Designing a minibinder against bacterial 2-phospho-L-lactate guanylyltransferase

The target enzyme: MNKLGIFVKQPTAGRVKTRLARDIGDENAAALYEAFLQSVTLRFAATGDQRSLCYAPAEATPYFEQLAGADYQLWQQPEGDLGARLHGFFAEHLVAAEDRVIVIGSDSPTLPEEYIERGFELLNEADCVVGPAADGGYYLIGMRGRLLPIFAGIAWSGATVLGQTVSRIVDAGATLAMLPVWYDVDTAEDLRLLRGHVRALRHAQSPLNLDAVAQILDKLTDDPY

The starting binder, 63 residues long: GDPAYEFAKIFRDMADGLGVDDDDIENLVNKLYDIFDEEDDPVKAISKFMEVFPEFLAERRNR

In silico complex, binder last:
Amino acid sequence: MNKLGIFVKQPTAGRVKTRLARDIGDENAAALYEAFLQSVTLRFAATGDQRSLCYAPAEATPYFEQLAGADYQLWQQPEGDLGARLHGFFAEHLVAAEDRVIVIGSDSPTLPEEYIERGFELLNEADCVVGPAADGGYYLIGMRGRLLPIFAGIAWSGATVLGQTVSRIVDAGATLAMLPVWYDVDTAEDLRLLRGHVRALRHAQSPLNLDAVAQILDKLTDDPY
Amino acid sequence: GDPAYEFAKIFRDMADGLGVDDDDIENLVNKLYDIFDEEDDPVKAISKFMEVFPEFLAERRNR
């Protein structure tokens, strides 16, 4: 069974995109992140056999019930760091030997659906799959069949997340496949990159479900501060 | 006009705003044209280019 988890947060001003908020303000950063959630959930609504919104905080259940609709199950993130949360999702969803579980973040609003489909195909032959982010992390991590202890002791707030995770996979004796690099949007520079990318996709009349993101970007362009 | 040309204009504007110098912009634009020559679907061509461009910028800043 192909199972997709999307890690998401309630788009609360001051609690999401806080680095970006330093440049565009708390309310604009939260609105942008909410547009990411709308775009990502719409794009992947039919991806895999089973889909989960892996959400935080616990109080946000009503918000994510609405966003999920009929397309997603809800999975409440447990207490702990990101490693504990990722491990918990894989532990719950790697049930049968043929299960393929992929987790993505919600900070790559332009991520094409075919990358996730390729990830599931790569898990036919590899134990793990990784989608490396341009910033030294990853936008995607997947496992098949057996739960691997690959998230323990990782320093999640740095440029070494990918390297540490890969070392854990190698130490576990597991095989690894790689997807192409993609970018997360966390800084003002990433936002400039996103603007150009979205402009190009609009010119090409892309079906990537980026209307909500484009609308927020258009508002921010009217006020460069 | 040529779809690759219009995308190259958008991309030049983006790269200039990120502080990429003219020689590097032309290098990246040449890569964009190569991708569009091989890929008929402009959405797929844009995606292939976006696999390269953000990482190229990150590598330049680290050097």

The site combined a target helix, spanning Glu189 to Ala204, with a loop carrying Pro180, Val181, Trp182 and Tyr183. The binder laid its first and third helices against this surface. Below, residues numbered up to 63 are the binder's, and those above 100 are the target's. All structures were modelled, and each swap's effect on binding was computed rather than measured. Every trial began from the working design, the best one so far.

Trial 1. Glu51Trp, in the third helix, replaced a glutamate that hydrogen-bonded to the target's Tyr115 and lay against Pro180 and Trp182. Predicted binding was weaker. The variant could not be placed reliably, but a bulky indole was probably a poor substitute for a carboxylate beside that tyrosine.

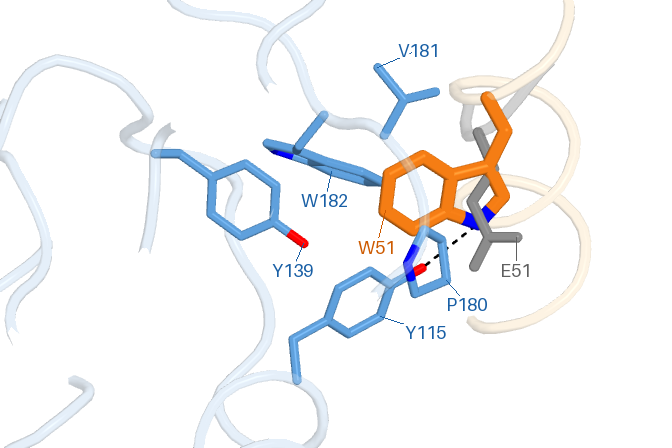
Glu51Trp near Tyr115, Pro180 and Trp182, with the old side chain gray, the new one orange and target residues blue. Throughout, dashed lines are the polar contacts of just the one model drawn; the discussion ignores those that don't recur across predictions.

Trial 2. Arg12Ser, Asn30Asp, Pro54Gly and Asn62Arg came together. Only Pro54 had made steady contact, with Tyr183 and Leu193. The result was a poorer predicted binder with an uncertain pose. Glycine may have removed useful nonpolar surface, although its effect was not isolated.

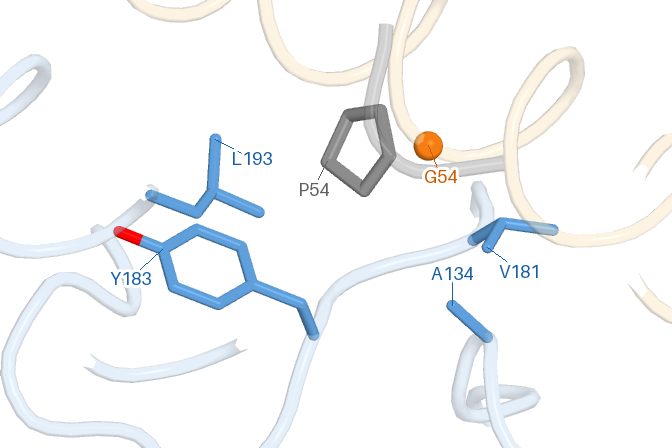
Pro54Gly beside the target's Tyr183 and Leu193.

Trial 3. Asp13Thr, in the first helix, exchanged an aspartate salt-bridged to Arg199 for a neutral, branched residue. Predicted binding was far weaker, and no dependable pose emerged. The starting design, with its particular set of contacts, may have relied on that charge pair.

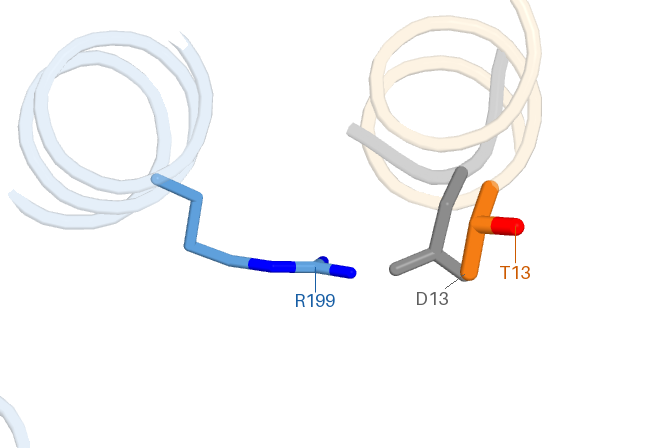
Asp13Thr near the target's Arg199, with the variant laid onto the earlier design's pose.

Trial 4. Pro54Leu changed the third-helix proline that rested on Tyr183 and Leu193. Predicted binding was far stronger, and this became the working design. Leucine lay against Trp182 and Tyr183. Elsewhere, Ile10 reached Gly196, while Met50 and Glu51 gave up some packing. A larger nonpolar side chain probably covered the aromatic loop better, and removing proline may also have steadied the helix.

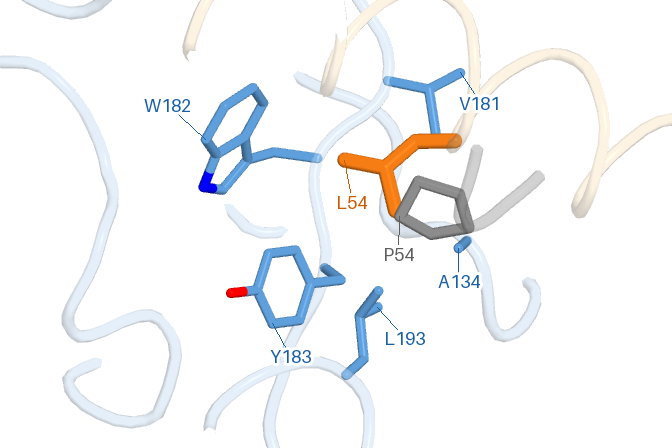
Pro54Leu among the target's Trp182, Tyr183 and Leu193.

Trial 5. Leu54Gly removed the side chain lying against Trp182 and Tyr183. This made a far poorer predicted binder. Glycine only grazed Ala134 and Val181, and a new salt bridge from Arg60 to Glu189 did not compensate. Merely lacking proline was apparently insufficient: leucine's bulk, its preference for helices, or both seemed to matter.

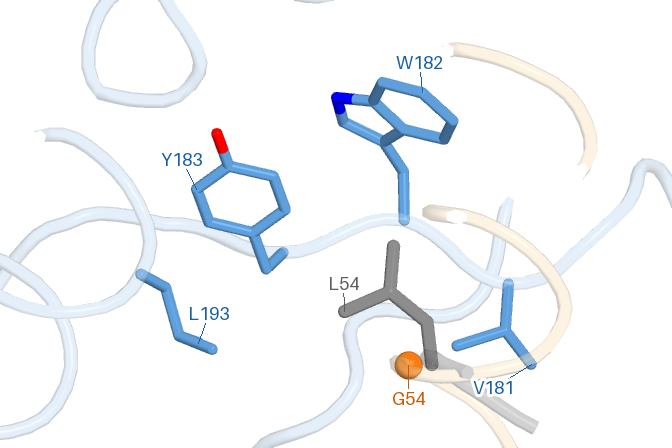
Leu54Gly beside the target's Val181, Trp182 and Tyr183.

Trial 6. Asp13Glu lengthened an acidic side chain that by now had no steady partner on the target. Predicted binding was about the same, so aspartate stayed. Glutamate reached Arg199, but a salt bridge can cost as much in lost hydration and mobility as it returns.

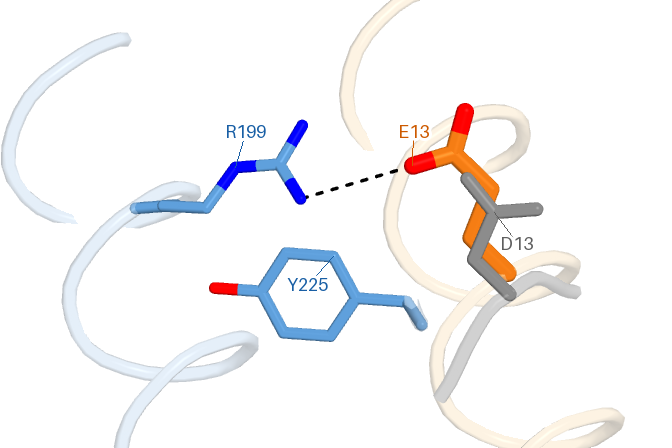
Asp13Glu near the target's Arg199 and Tyr225.

Trial 7. Phe53Lys replaced a third-helix ring that sat against Leu193. Predicted binding became much weaker, with no trustworthy placement of the binder. A charged amine was probably ill suited to covering the target's leucine.

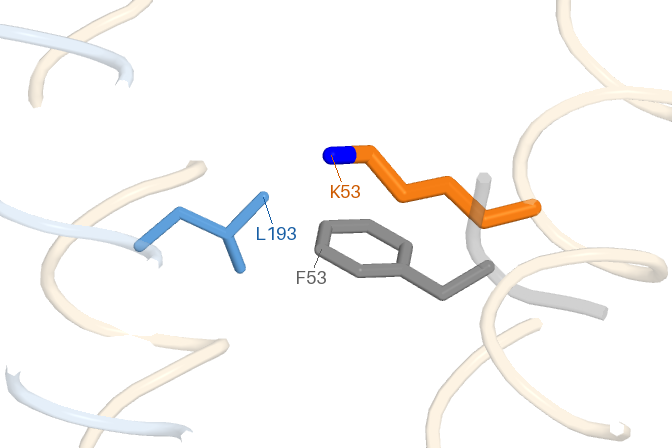
Phe53Lys next to the target's Leu193.

Trial 8. Ile10His, Gly17Glu, Ile46Val and Met50Gln altered both contacting helices. Ile10 had touched Gly196, Arg199 and Ala200, while Gly17 brushed Arg192. Ile46 had met Ala200 and Leu201, and Met50 lay against Trp182 and His197. The variant was a far poorer predicted binder whose pose was unresolved. Making central nonpolar residues smaller or more polar was a likely cause, though no single swap could be blamed.

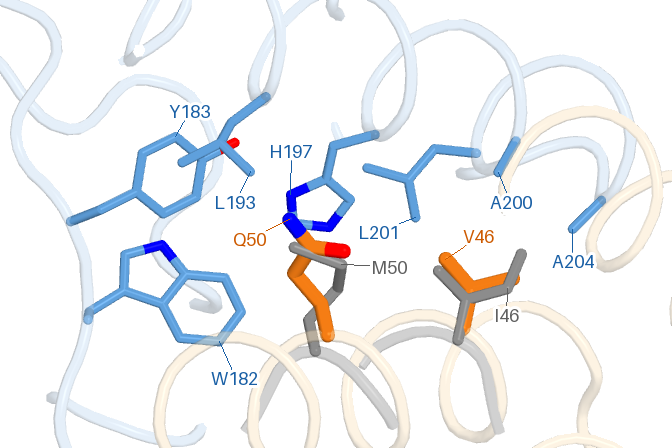
Ile46Val and Met50Gln near the target's Trp182, His197, Ala200 and Leu201.

Trial 9. Ala58Ile enlarged a third-helix residue that had no lasting contact with the target. Predicted binding was stronger, and the swap was carried forward. Isoleucine reached Ala134 and Val181, probably extending the nonpolar patch one helical turn beyond Leu54.

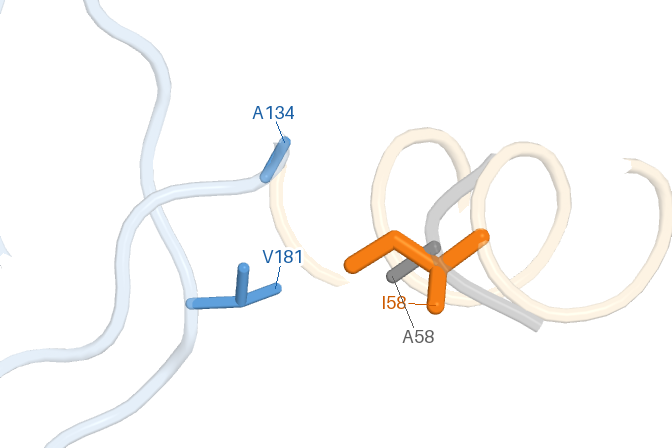
Ala58Ile beside the target's Ala134 and Val181.

Trial 10. Ile10Tyr, Met14Tyr, Met50His and Arg61Ile were combined. Ile10 and Met14 had lined the target helix from Leu193 to Ala200, Met50 had touched Trp182, Leu193 and His197, and Arg61 had hydrogen-bonded to the backbone of Ala134. Far weaker predicted binding followed, without a reliable pose. The tyrosines may have crowded the target helix, but the changes at 50 and 61 could also have contributed.

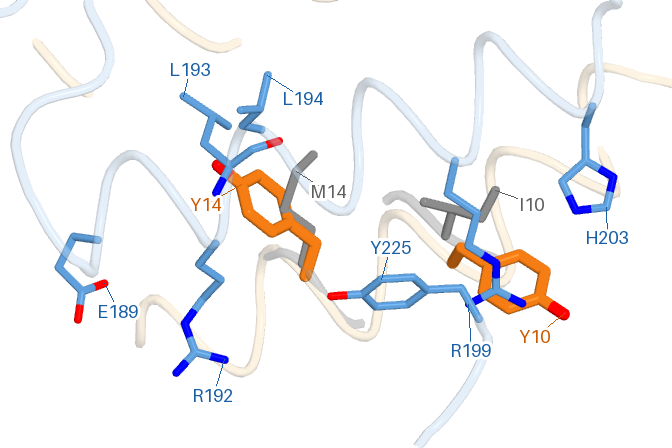
Ile10Tyr and Met14Tyr near the target's Arg192, Leu193 and Arg199, with the variant laid onto the earlier design's pose.

Trial 11. Glu6Asp, Arg12Ser and Asp13Glu changed first-helix residues lacking steady contacts, while Ser47Gln changed a third-helix serine that skimmed Pro112 and Trp182. This was a better predicted binder and became the working design. Asp6 hydrogen-bonded to His203, Glu13 paired with Arg199, and Gln47 settled against Pro112 and Trp182, while Ser12 found no partner. Phe7 gained His203 and Ala204, and Ile10 traded Gly196 for His203. Since Asp13Glu alone had made little difference earlier, Asp6 and Gln47 were plausible contributors, but neither was tested separately.

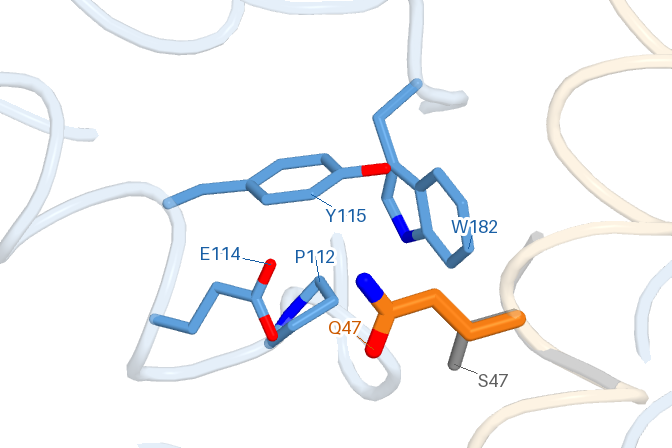
Ser47Gln beside the target's Pro112 and Trp182.

Trial 12. Leu18Arg replaced a first-helix leucine lying along Glu189 and Arg192. Binding was predicted to be weaker. Arginine formed a salt bridge with Glu189 and a hydrogen bond to its backbone, but Asp6 and Phe7 lost touch with His203. The new pairing may have shifted the helix at the expense of its other end.

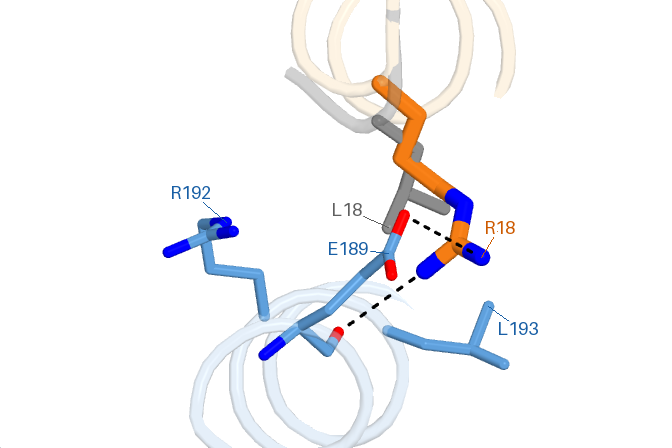
Leu18Arg near the target's Glu189 and Arg192.

Trial 13. Met14Asn, Gly17Trp, Leu18Met and Gln47Arg were made together. Met14 had covered Leu193 and Gly196, Gly17 had grazed Arg192, Leu18 had met Glu189 and Arg192, and Gln47 had touched Pro112 and Trp182. A much poorer predicted binder resulted. Trp17 leaned on Arg192, Met18 reached Leu193 and Arg47 paired with Glu114, yet Asn14 made only glancing contact, and Phe7 and Phe11 lost packing. Loosening of the first helix possibly outweighed the additions.

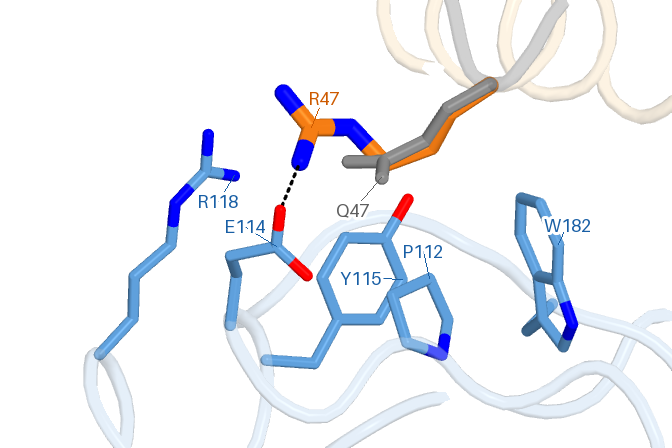
Gln47Arg among the target's Pro112, Glu114, Tyr115 and Trp182.

Trial 14. Glu13Thr removed the carboxylate paired with Arg199. Predicted binding was essentially unchanged, and glutamate was retained. Threonine touched Tyr225 instead. The contrast with trial 3 suggested that an interface with better packing elsewhere no longer depended on this salt bridge.

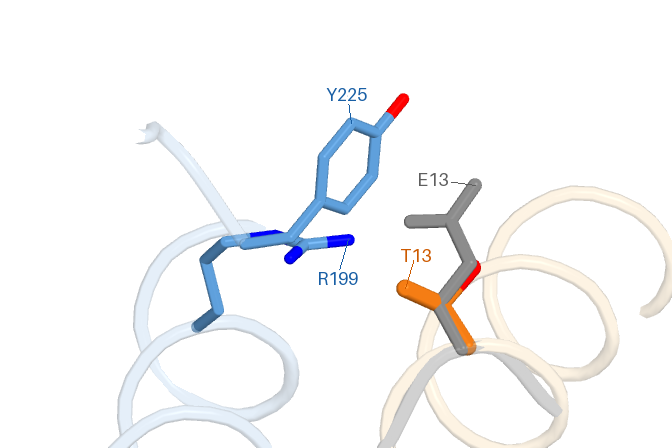
Glu13Thr near the target's Arg199 and Tyr225.

Trial 15. Glu55Tyr put a ring where a third-helix glutamate had only brushed Val181. The variant was a comparable predicted binder and was not adopted. Tyrosine made fuller contact with Val181, perhaps too peripheral to matter.

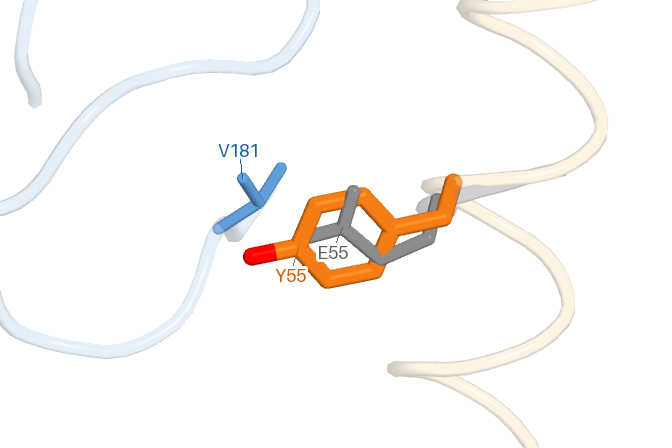
Glu55Tyr next to the target's Val181.

Trial 16. Gly17Gln added a side chain where the first helix lightly touched Arg192. Predicted binding stayed about level, leaving the working design as it was. Glutamine also only grazed Arg192, which probably explained its small effect.

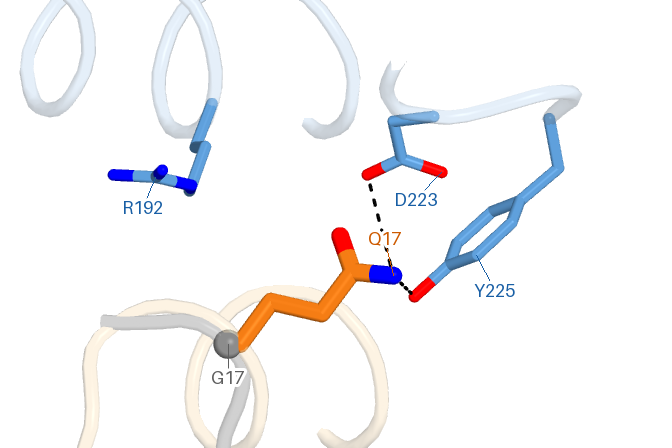
Gly17Gln near the target's Arg192, Asp223 and Tyr225.

Trial 17. Phe7Gln replaced a first-helix ring resting on Ala200, His203 and Ala204. There was little change in predicted binding, and phenylalanine stayed. Glutamine still lay against Ala200 and hydrogen-bonded to its backbone, which may have offset the lost ring contacts.

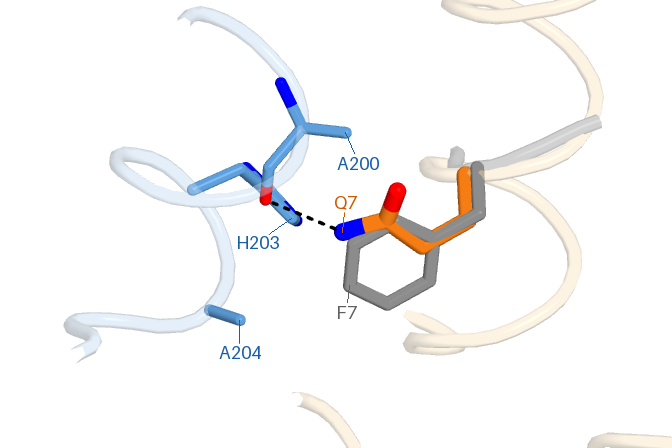
Phe7Gln beside the target's Ala200, His203 and Ala204.

Trial 18. Phe11Arg, Met14Arg, Glu51Asp and Leu54Val came as a set. Phe11 had touched Ala200, and Met14 had covered Leu193 and Gly196. Glu51 had hydrogen-bonded to Tyr115, and Leu54 had spanned Val181 to Tyr183. Predicted binding was far weaker, and the model gave no clear pose. Bringing charges onto nonpolar surface while shortening the side chains facing the loop was a plausible cause, but the effects could not be separated.

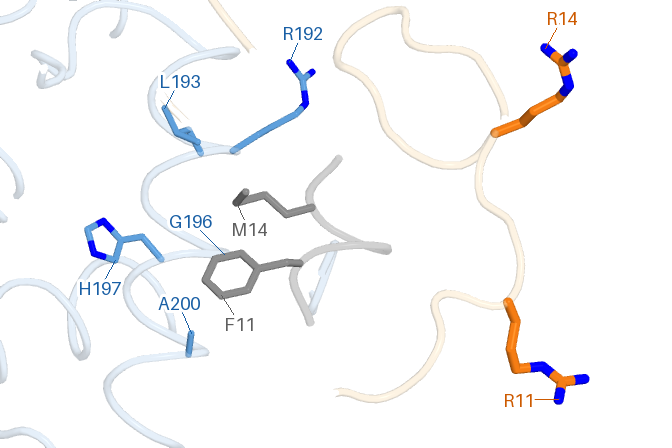
Met14Arg and Phe11Arg near the target's Leu193, Gly196 and Ala200, with the variant laid onto the earlier design's pose.

The best design overall came from trial 11 and was a far better predicted binder than the start. It carried Glu6Asp, Arg12Ser, Asp13Glu, Ser47Gln, Pro54Leu and Ala58Ile.

Its sequence: GDPAYDFAKIFSEMADGLGVDDDDIENLVNKLYDIFDEEDDPVKAIQKFMEVFLEFLIERRNR

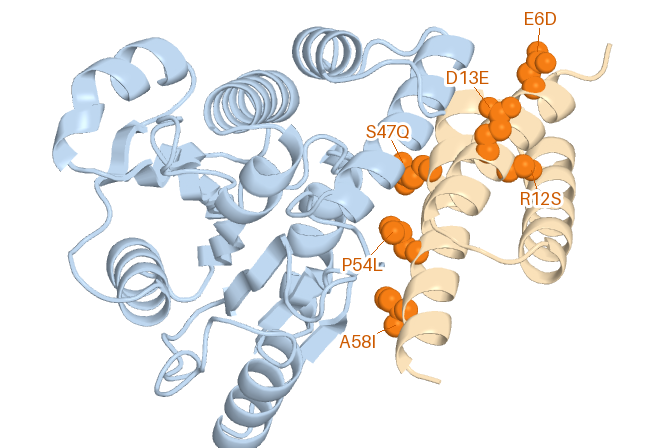
The final complex, with the target pale blue, the binder pale orange and side chains that differ from the start as orange spheres.

For this target, the predictions favored a continuous nonpolar face. On the binder, Ile10, Met14, Ile46, Met50 and Phe53 covered the target helix around Leu193 and Ala200, although only Phe53 among them was tested alone. The clearest gains came from aliphatic side chains reaching the target's loops: leucine at 54 against Trp182 and Tyr183, and isoleucine at 58 against Ala134 and Val181.

Around that face, the predictions favored glutamate at 51 beside Tyr115, leucine at 18, and the group of swaps that included Asp6 and Gln47. Positions 7, 17 and 55 tolerated the single swaps tried, as did 13 once the interface had improved. They disfavored glycine at 54, tryptophan at 51, positive charge at 18 or 53, and combinations that put polar or bulky residues into the nonpolar center.